# Designing a minibinder against a Rieske domain-containing protein

The starting design is a 77-residue helical minibinder that rests two of its helices against the target, a Rieske domain-containing protein from Bacteroidota. All structures here are computed, and the effect of each mutation is inferred from the predicted interface rather than measured.

Target sequence: MKKNKFKIIITALLLWGSTSAFSQIAFPTITINLNYPQFQRLKLDGGFVYVEGSWKGIILYRQNDNTYLAYERACSHHPNDPCGLVQVDGSSLFMICNCCRSSFNFSDGQPMGGPASRPLIQYRIDLDGSTLKISDEIIN

Starting design: DQIQEDLEYLQEIIDAIQEILAEGGPSKIMRRAMRDSARRILKILKKLAKNKDATKEQKAQIVVMQKQAREILKQAQ

On the binder's first helix, Q2 meets the target's Q40, and D6 and Y9 lie against its R41 and L44, with D6 forming a salt bridge to R41. The binder's I13, A16 and I17 follow a target loop, touching S92, S91 and L93 respectively. On the second helix, M30 and M34 gather around the target's L93, with M30 also reaching F94. The binder's R40 lies against the target's D45 and G46, and its I44 against L44.

Each mutant is compared with the parent sequence, the best design up to that point. All mutations are in the binder.

## A38G

If the binder carried A38G, would its predicted binding get stronger? No, it would stay about the same. Neither alanine nor glycine keeps a steady contact with the target from this second-helix position, which probably explains the tolerance. The parent sequence is kept.

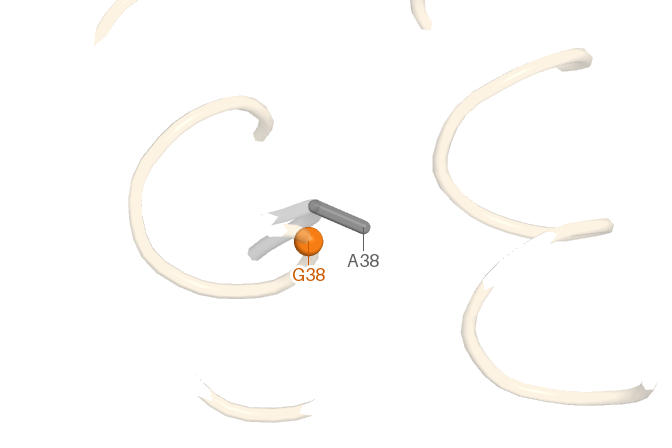
A38G, with no target residue near enough to draw; close-ups show the old side chain in gray, the new in orange and target residues in blue. These views use one predicted model apiece and draw its polar contacts as dashes; the discussion ignores those that don't recur across predictions.

## A16M

Is the A16M mutant predicted to bind more tightly or more loosely than the parent sequence? More loosely. Alanine on the first helix touches the target's S91, and methionine extends to G90 as well. A long side chain may be hard to accommodate against this loop, so the alanine stays.

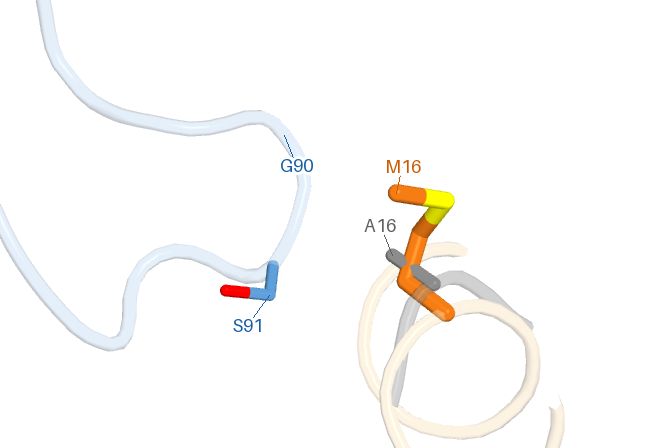
A16M beside the target's G90 and S91.

## I29Y

How does I29Y affect modelled recognition of the target? Recognition suffers. Isoleucine on the second helix only grazes the target's M112. Tyrosine makes fuller contact, and the binder's R40 gains a hydrogen bond to the target's D45 backbone. These gains do not explain the decline, though the rigid ring may fit awkwardly. The mutation is dropped.

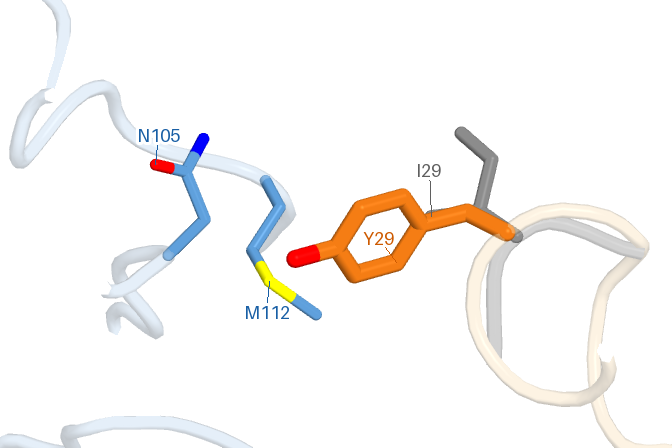
I29Y with the target's N105 and M112.

## S37Y

Would S37Y hurt the binder's predicted grip? Yes, severely. The small serine on the second helix just brushes the target's L93, while the tyrosine mutant cannot be placed reliably on the target. There is probably too little room for a ring, and serine remains.

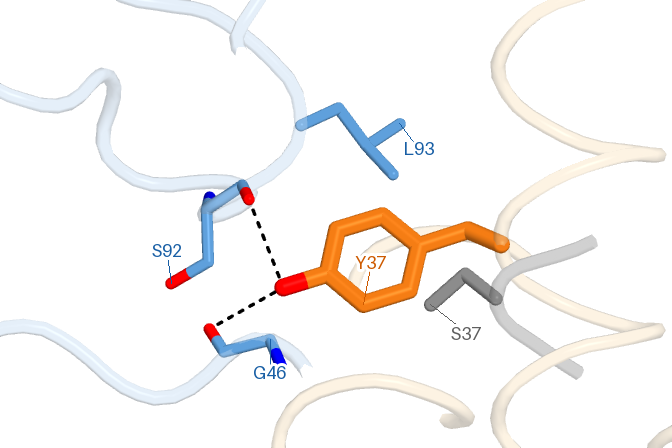
S37Y with the target's G46, S92 and L93.

## I20W

What is the expected affinity change for I20W? A decrease. Isoleucine on the first helix lightly touches the target's S91 and L93, whereas tryptophan leans on F94. Pairing aromatic rings can be favorable, but here the bulk may disturb the fit along the loop. The parent sequence stands.

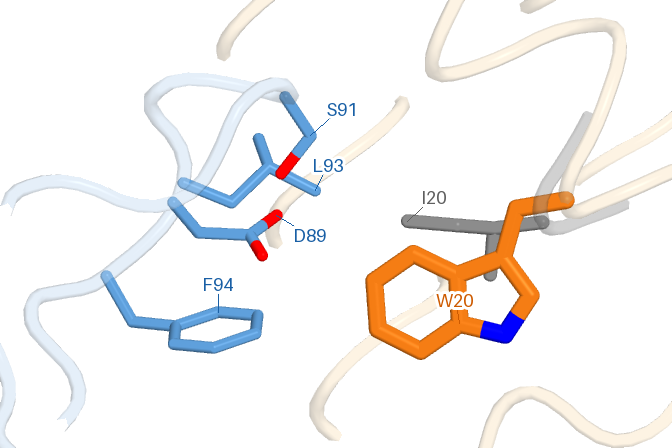
I20W with the target's D89, S91, L93 and F94.

## M34Q

Would the M34Q mutant lose grip in the prediction? Yes, its grip would loosen greatly. Methionine on the second helix nestles against the target's L93, and with glutamine the binder's placement becomes uncertain. A polar amide is likely a poor partner for leucine, so methionine is retained.

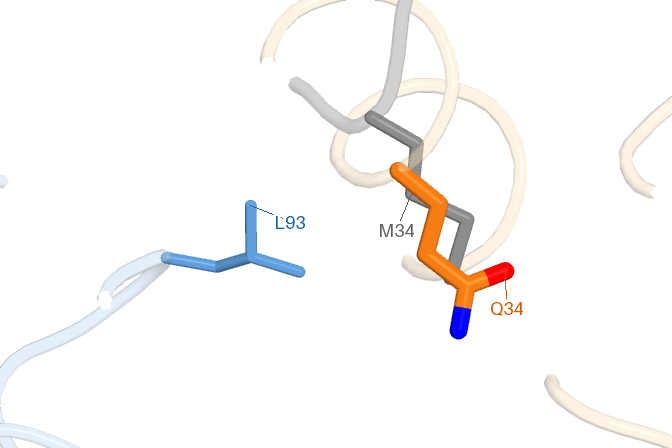
M34Q beside the target's L93.

## Y9H

With Y9H, would computed binding get stronger? No, it would weaken sharply. Tyrosine on the first helix lies against the target's R41 and L44, but the histidine mutant has no dependable binding arrangement. The smaller, more polar ring probably covers these side chains less well. Tyrosine stays.

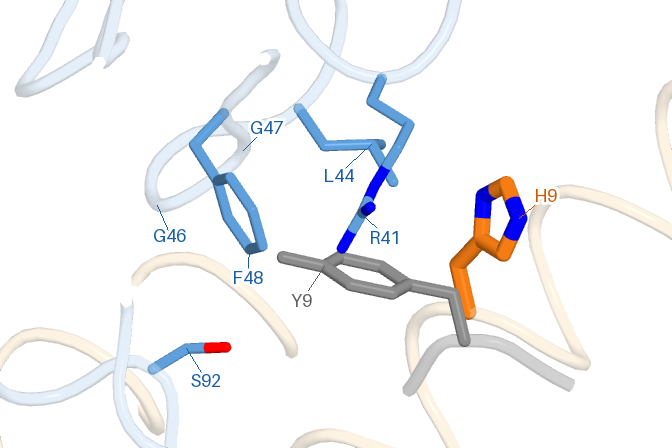
Y9H with the target's R41, L44, G46, G47, F48 and S92.

## D6G

Is the D6G mutant expected to bind more tightly or more loosely? Far more loosely. Aspartate on the first helix pairs with the target's R41 and touches L44, and with glycine the complex is no longer predicted with confidence. Losing the side chain and making the helix more flexible could both contribute. The mutant is set aside.

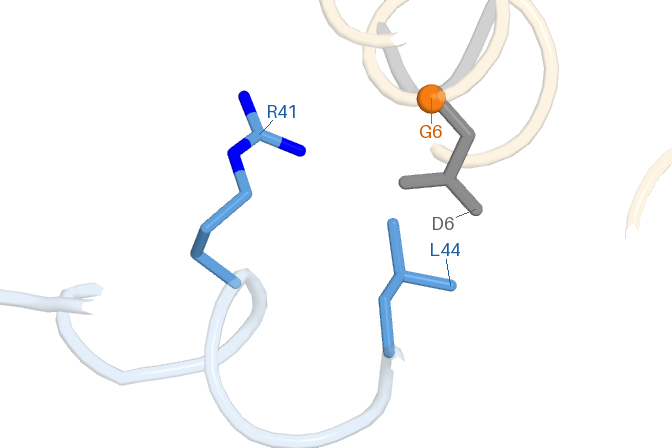
D6G with the target's R41 and L44, the mutant laid onto the earlier design's pose.

## I17Y

What does I17Y do to predicted recognition? Recognition suffers badly. Isoleucine on the first helix sits against the target's L93, while tyrosine leaves the binding position in doubt. The larger ring probably crowds a spot suited to a compact hydrophobic side chain. Isoleucine is kept.

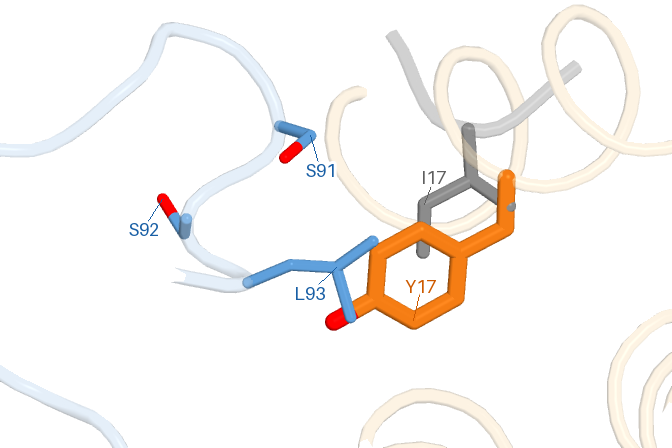
I17Y with the target's S91, S92 and L93.

## A33I

Would A33I hurt the modelled grip? Yes, it would weaken it. Alanine on the second helix skims the target's L93, and isoleucine presses on both L93 and M112. Although the chemistry matches, the branched side chain may be too large for the gap. The parent sequence is unchanged.

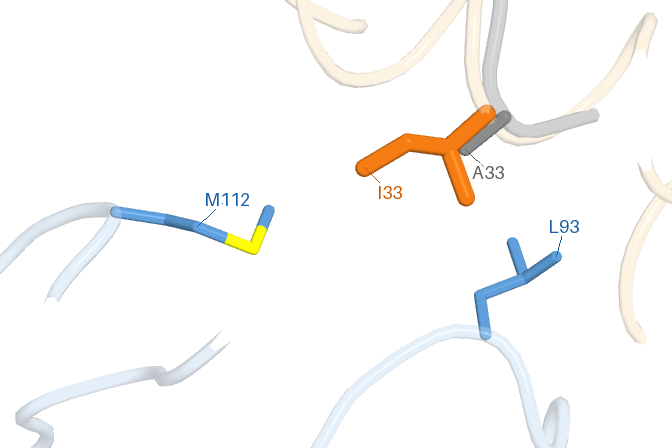
A33I with the target's L93 and M112.

## M34R

What affinity change is expected for M34R? A large decrease. Methionine's second-helix contact with the target's L93 gives way to a complex with no trustworthy arrangement. Arginine and glutamine both fare badly here, suggesting that this position needs a nonpolar side chain. Methionine again remains.

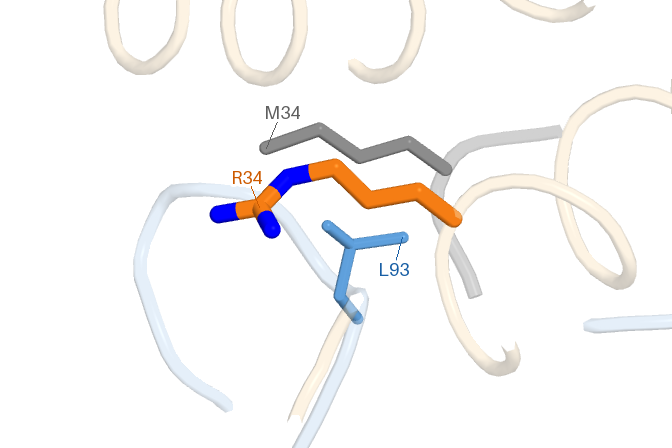
M34R beside the target's L93.

## I29Q

Is the I29Q mutant predicted to lose grip? No, its grip tightens. Where isoleucine on the second helix hardly reaches the target's M112, glutamine settles against it. Tyrosine also makes that contact, so the advantage may lie in glutamine's slim, flexible shape. I29Q enters the parent sequence.

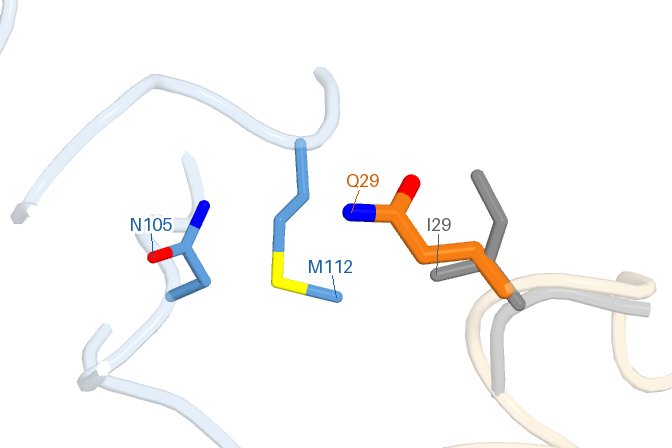
I29Q with the target's N105 and M112.

## A16R

If the binder also carried A16R, would predicted binding strengthen? No, it would be much weaker. Alanine touches the target's S91, while arginine spans D89, G90 and S91 and forms a salt bridge with D89. The binder's Y9 gains hydrogen bonds to the target's S92 and G46 backbone, and its I13 reaches S91, but its Q29 loses M112.

As with methionine, a long side chain at this first-helix position may unsettle the overall fit despite adding contacts. The parent sequence keeps alanine.

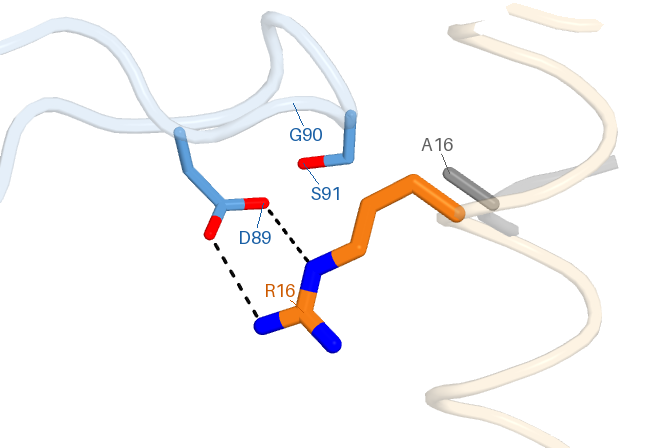
A16R with the target's D89, G90 and S91.

## D6Q

Does the D6Q mutant bind more tightly or more loosely in the prediction? More loosely. Glutamine gives up the salt bridge to the target's R41, keeps L44, and touches D45, hydrogen bonding to its backbone.

The binder shifts, and its Q2 and Y9 gain hydrogen bonds to the target's backbone at K43 and G46 respectively. However, Y9 loses the target's R41, I13 loses S92 and M30 loses L93. Taken with D6G, this suggests that aspartate helps seat the first helix, and it is retained.

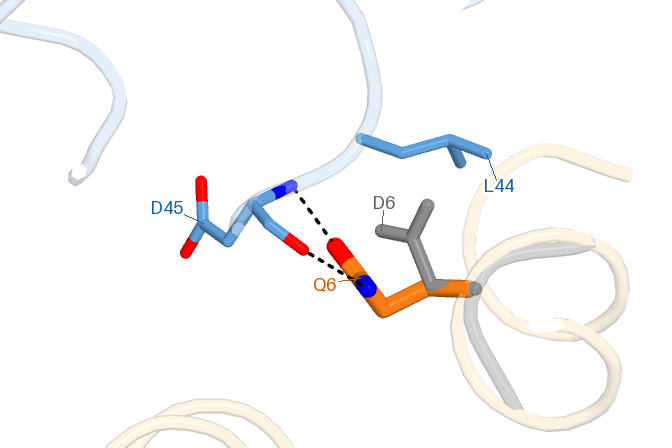
D6Q with the target's L44 and D45, the old binder laid onto the new pose.

## I44N

How does I44N affect computed recognition? Recognition improves. Like isoleucine, asparagine on the second helix touches the target's L44, but its amide also hydrogen bonds to the D45 backbone. The binder's K43 gains a salt bridge with D45 too.

These polar pairings appear to outweigh the binder's R40 losing the target's G46, and its K47 approaching the similarly charged R62. I44N joins I29Q in the parent sequence.

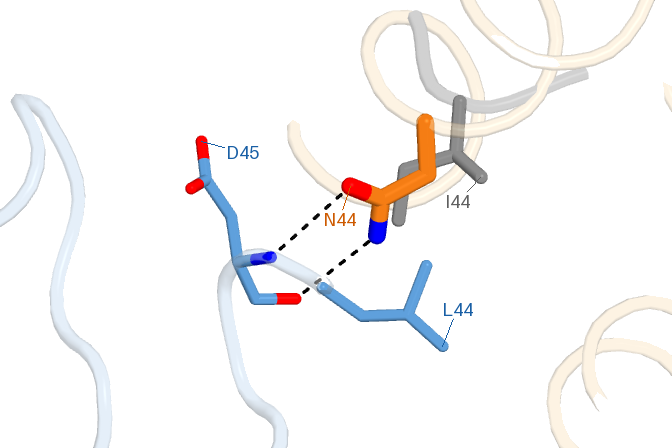
I44N with the target's L44 and D45.

## R40K

Would R40K hurt the predicted grip? No, it would improve it. Arginine on the second helix touches the target's D45, while lysine contacts D45, G46 and Q63. The charge is preserved, so lysine's narrower tip may simply fit better. R40K is carried forward.

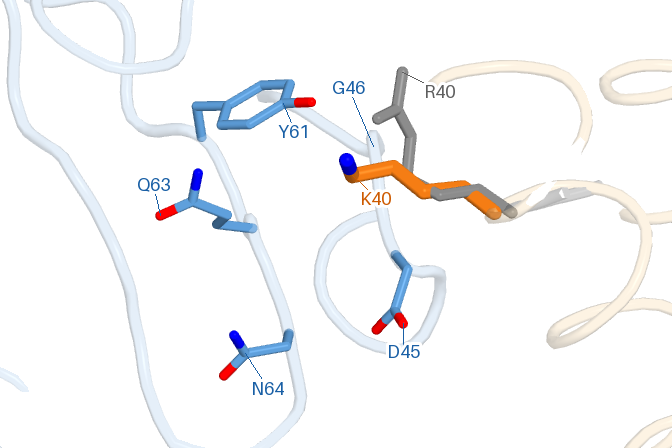
R40K with the target's D45, G46, Y61, Q63 and N64.

## I20L

What is the expected affinity change for I20L? None to speak of. Isoleucine and leucine both brush the target's S91 and L93 from the first helix. Unlike tryptophan, leucine preserves the size of the side chain, which probably explains the tolerance. The parent sequence keeps isoleucine.

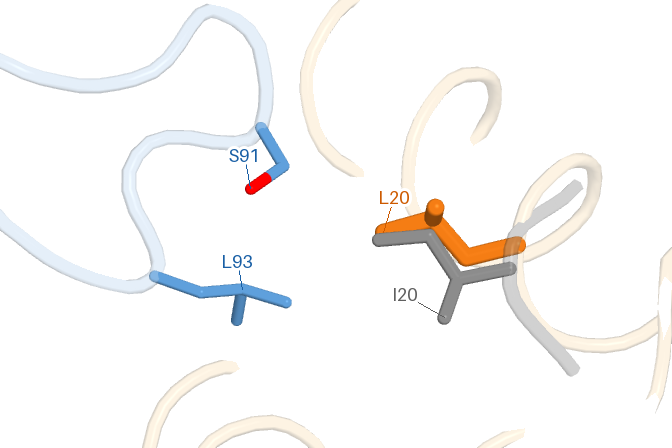
I20L with the target's S91 and L93.

## The resulting design

The best design combines I29Q, I44N and R40K. Its interface is modelled with confidence, and it is predicted to bind far better than the starting design.

Final sequence: DQIQEDLEYLQEIIDAIQEILAEGGPSKQMRRAMRDSARKILKNLKKLAKNKDATKEQKAQIVVMQKQAREILKQAQ

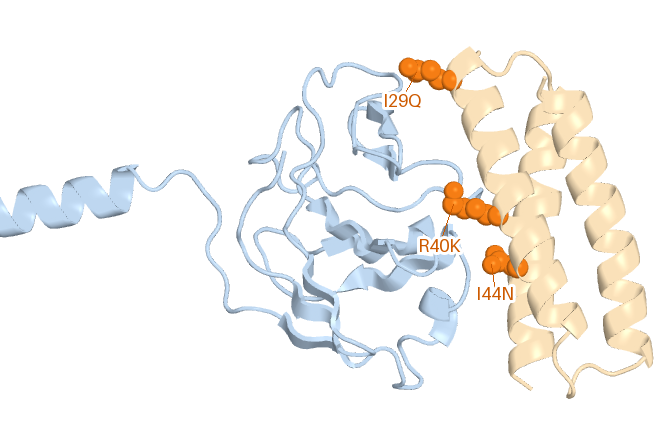
The final complex, with the target in pale blue, the binder in pale orange and the side chains that differ from the start as orange spheres.

## What this target wants from a binder

The predictions favor close-fitting nonpolar side chains around the target's L93, supplied by the binder's I17, M30 and M34. Nearby, they favor small residues at binder positions 16, 33 and 37, isoleucine or leucine at 20, and glutamine at 29 against the target's M112.

Along the target's R41 and L44, they favor the binder's Y9 and D6, although D6 touches only L44 in the final model, so its value may go beyond the original salt bridge. Around the target's D45, they favor polar partners: the binder's K40, N44 bonding to the backbone, and K43 forming salt bridges with D45 and D65.

The changes to avoid, by these predictions, are large rings at binder positions 17, 20, 29 and 37, bigger side chains at 16 and 33, polar or charged residues at 34, and the loss of D6 or Y9. Extra contacts alone are a poor guide, since several mutants gain them and are still predicted to bind more weakly.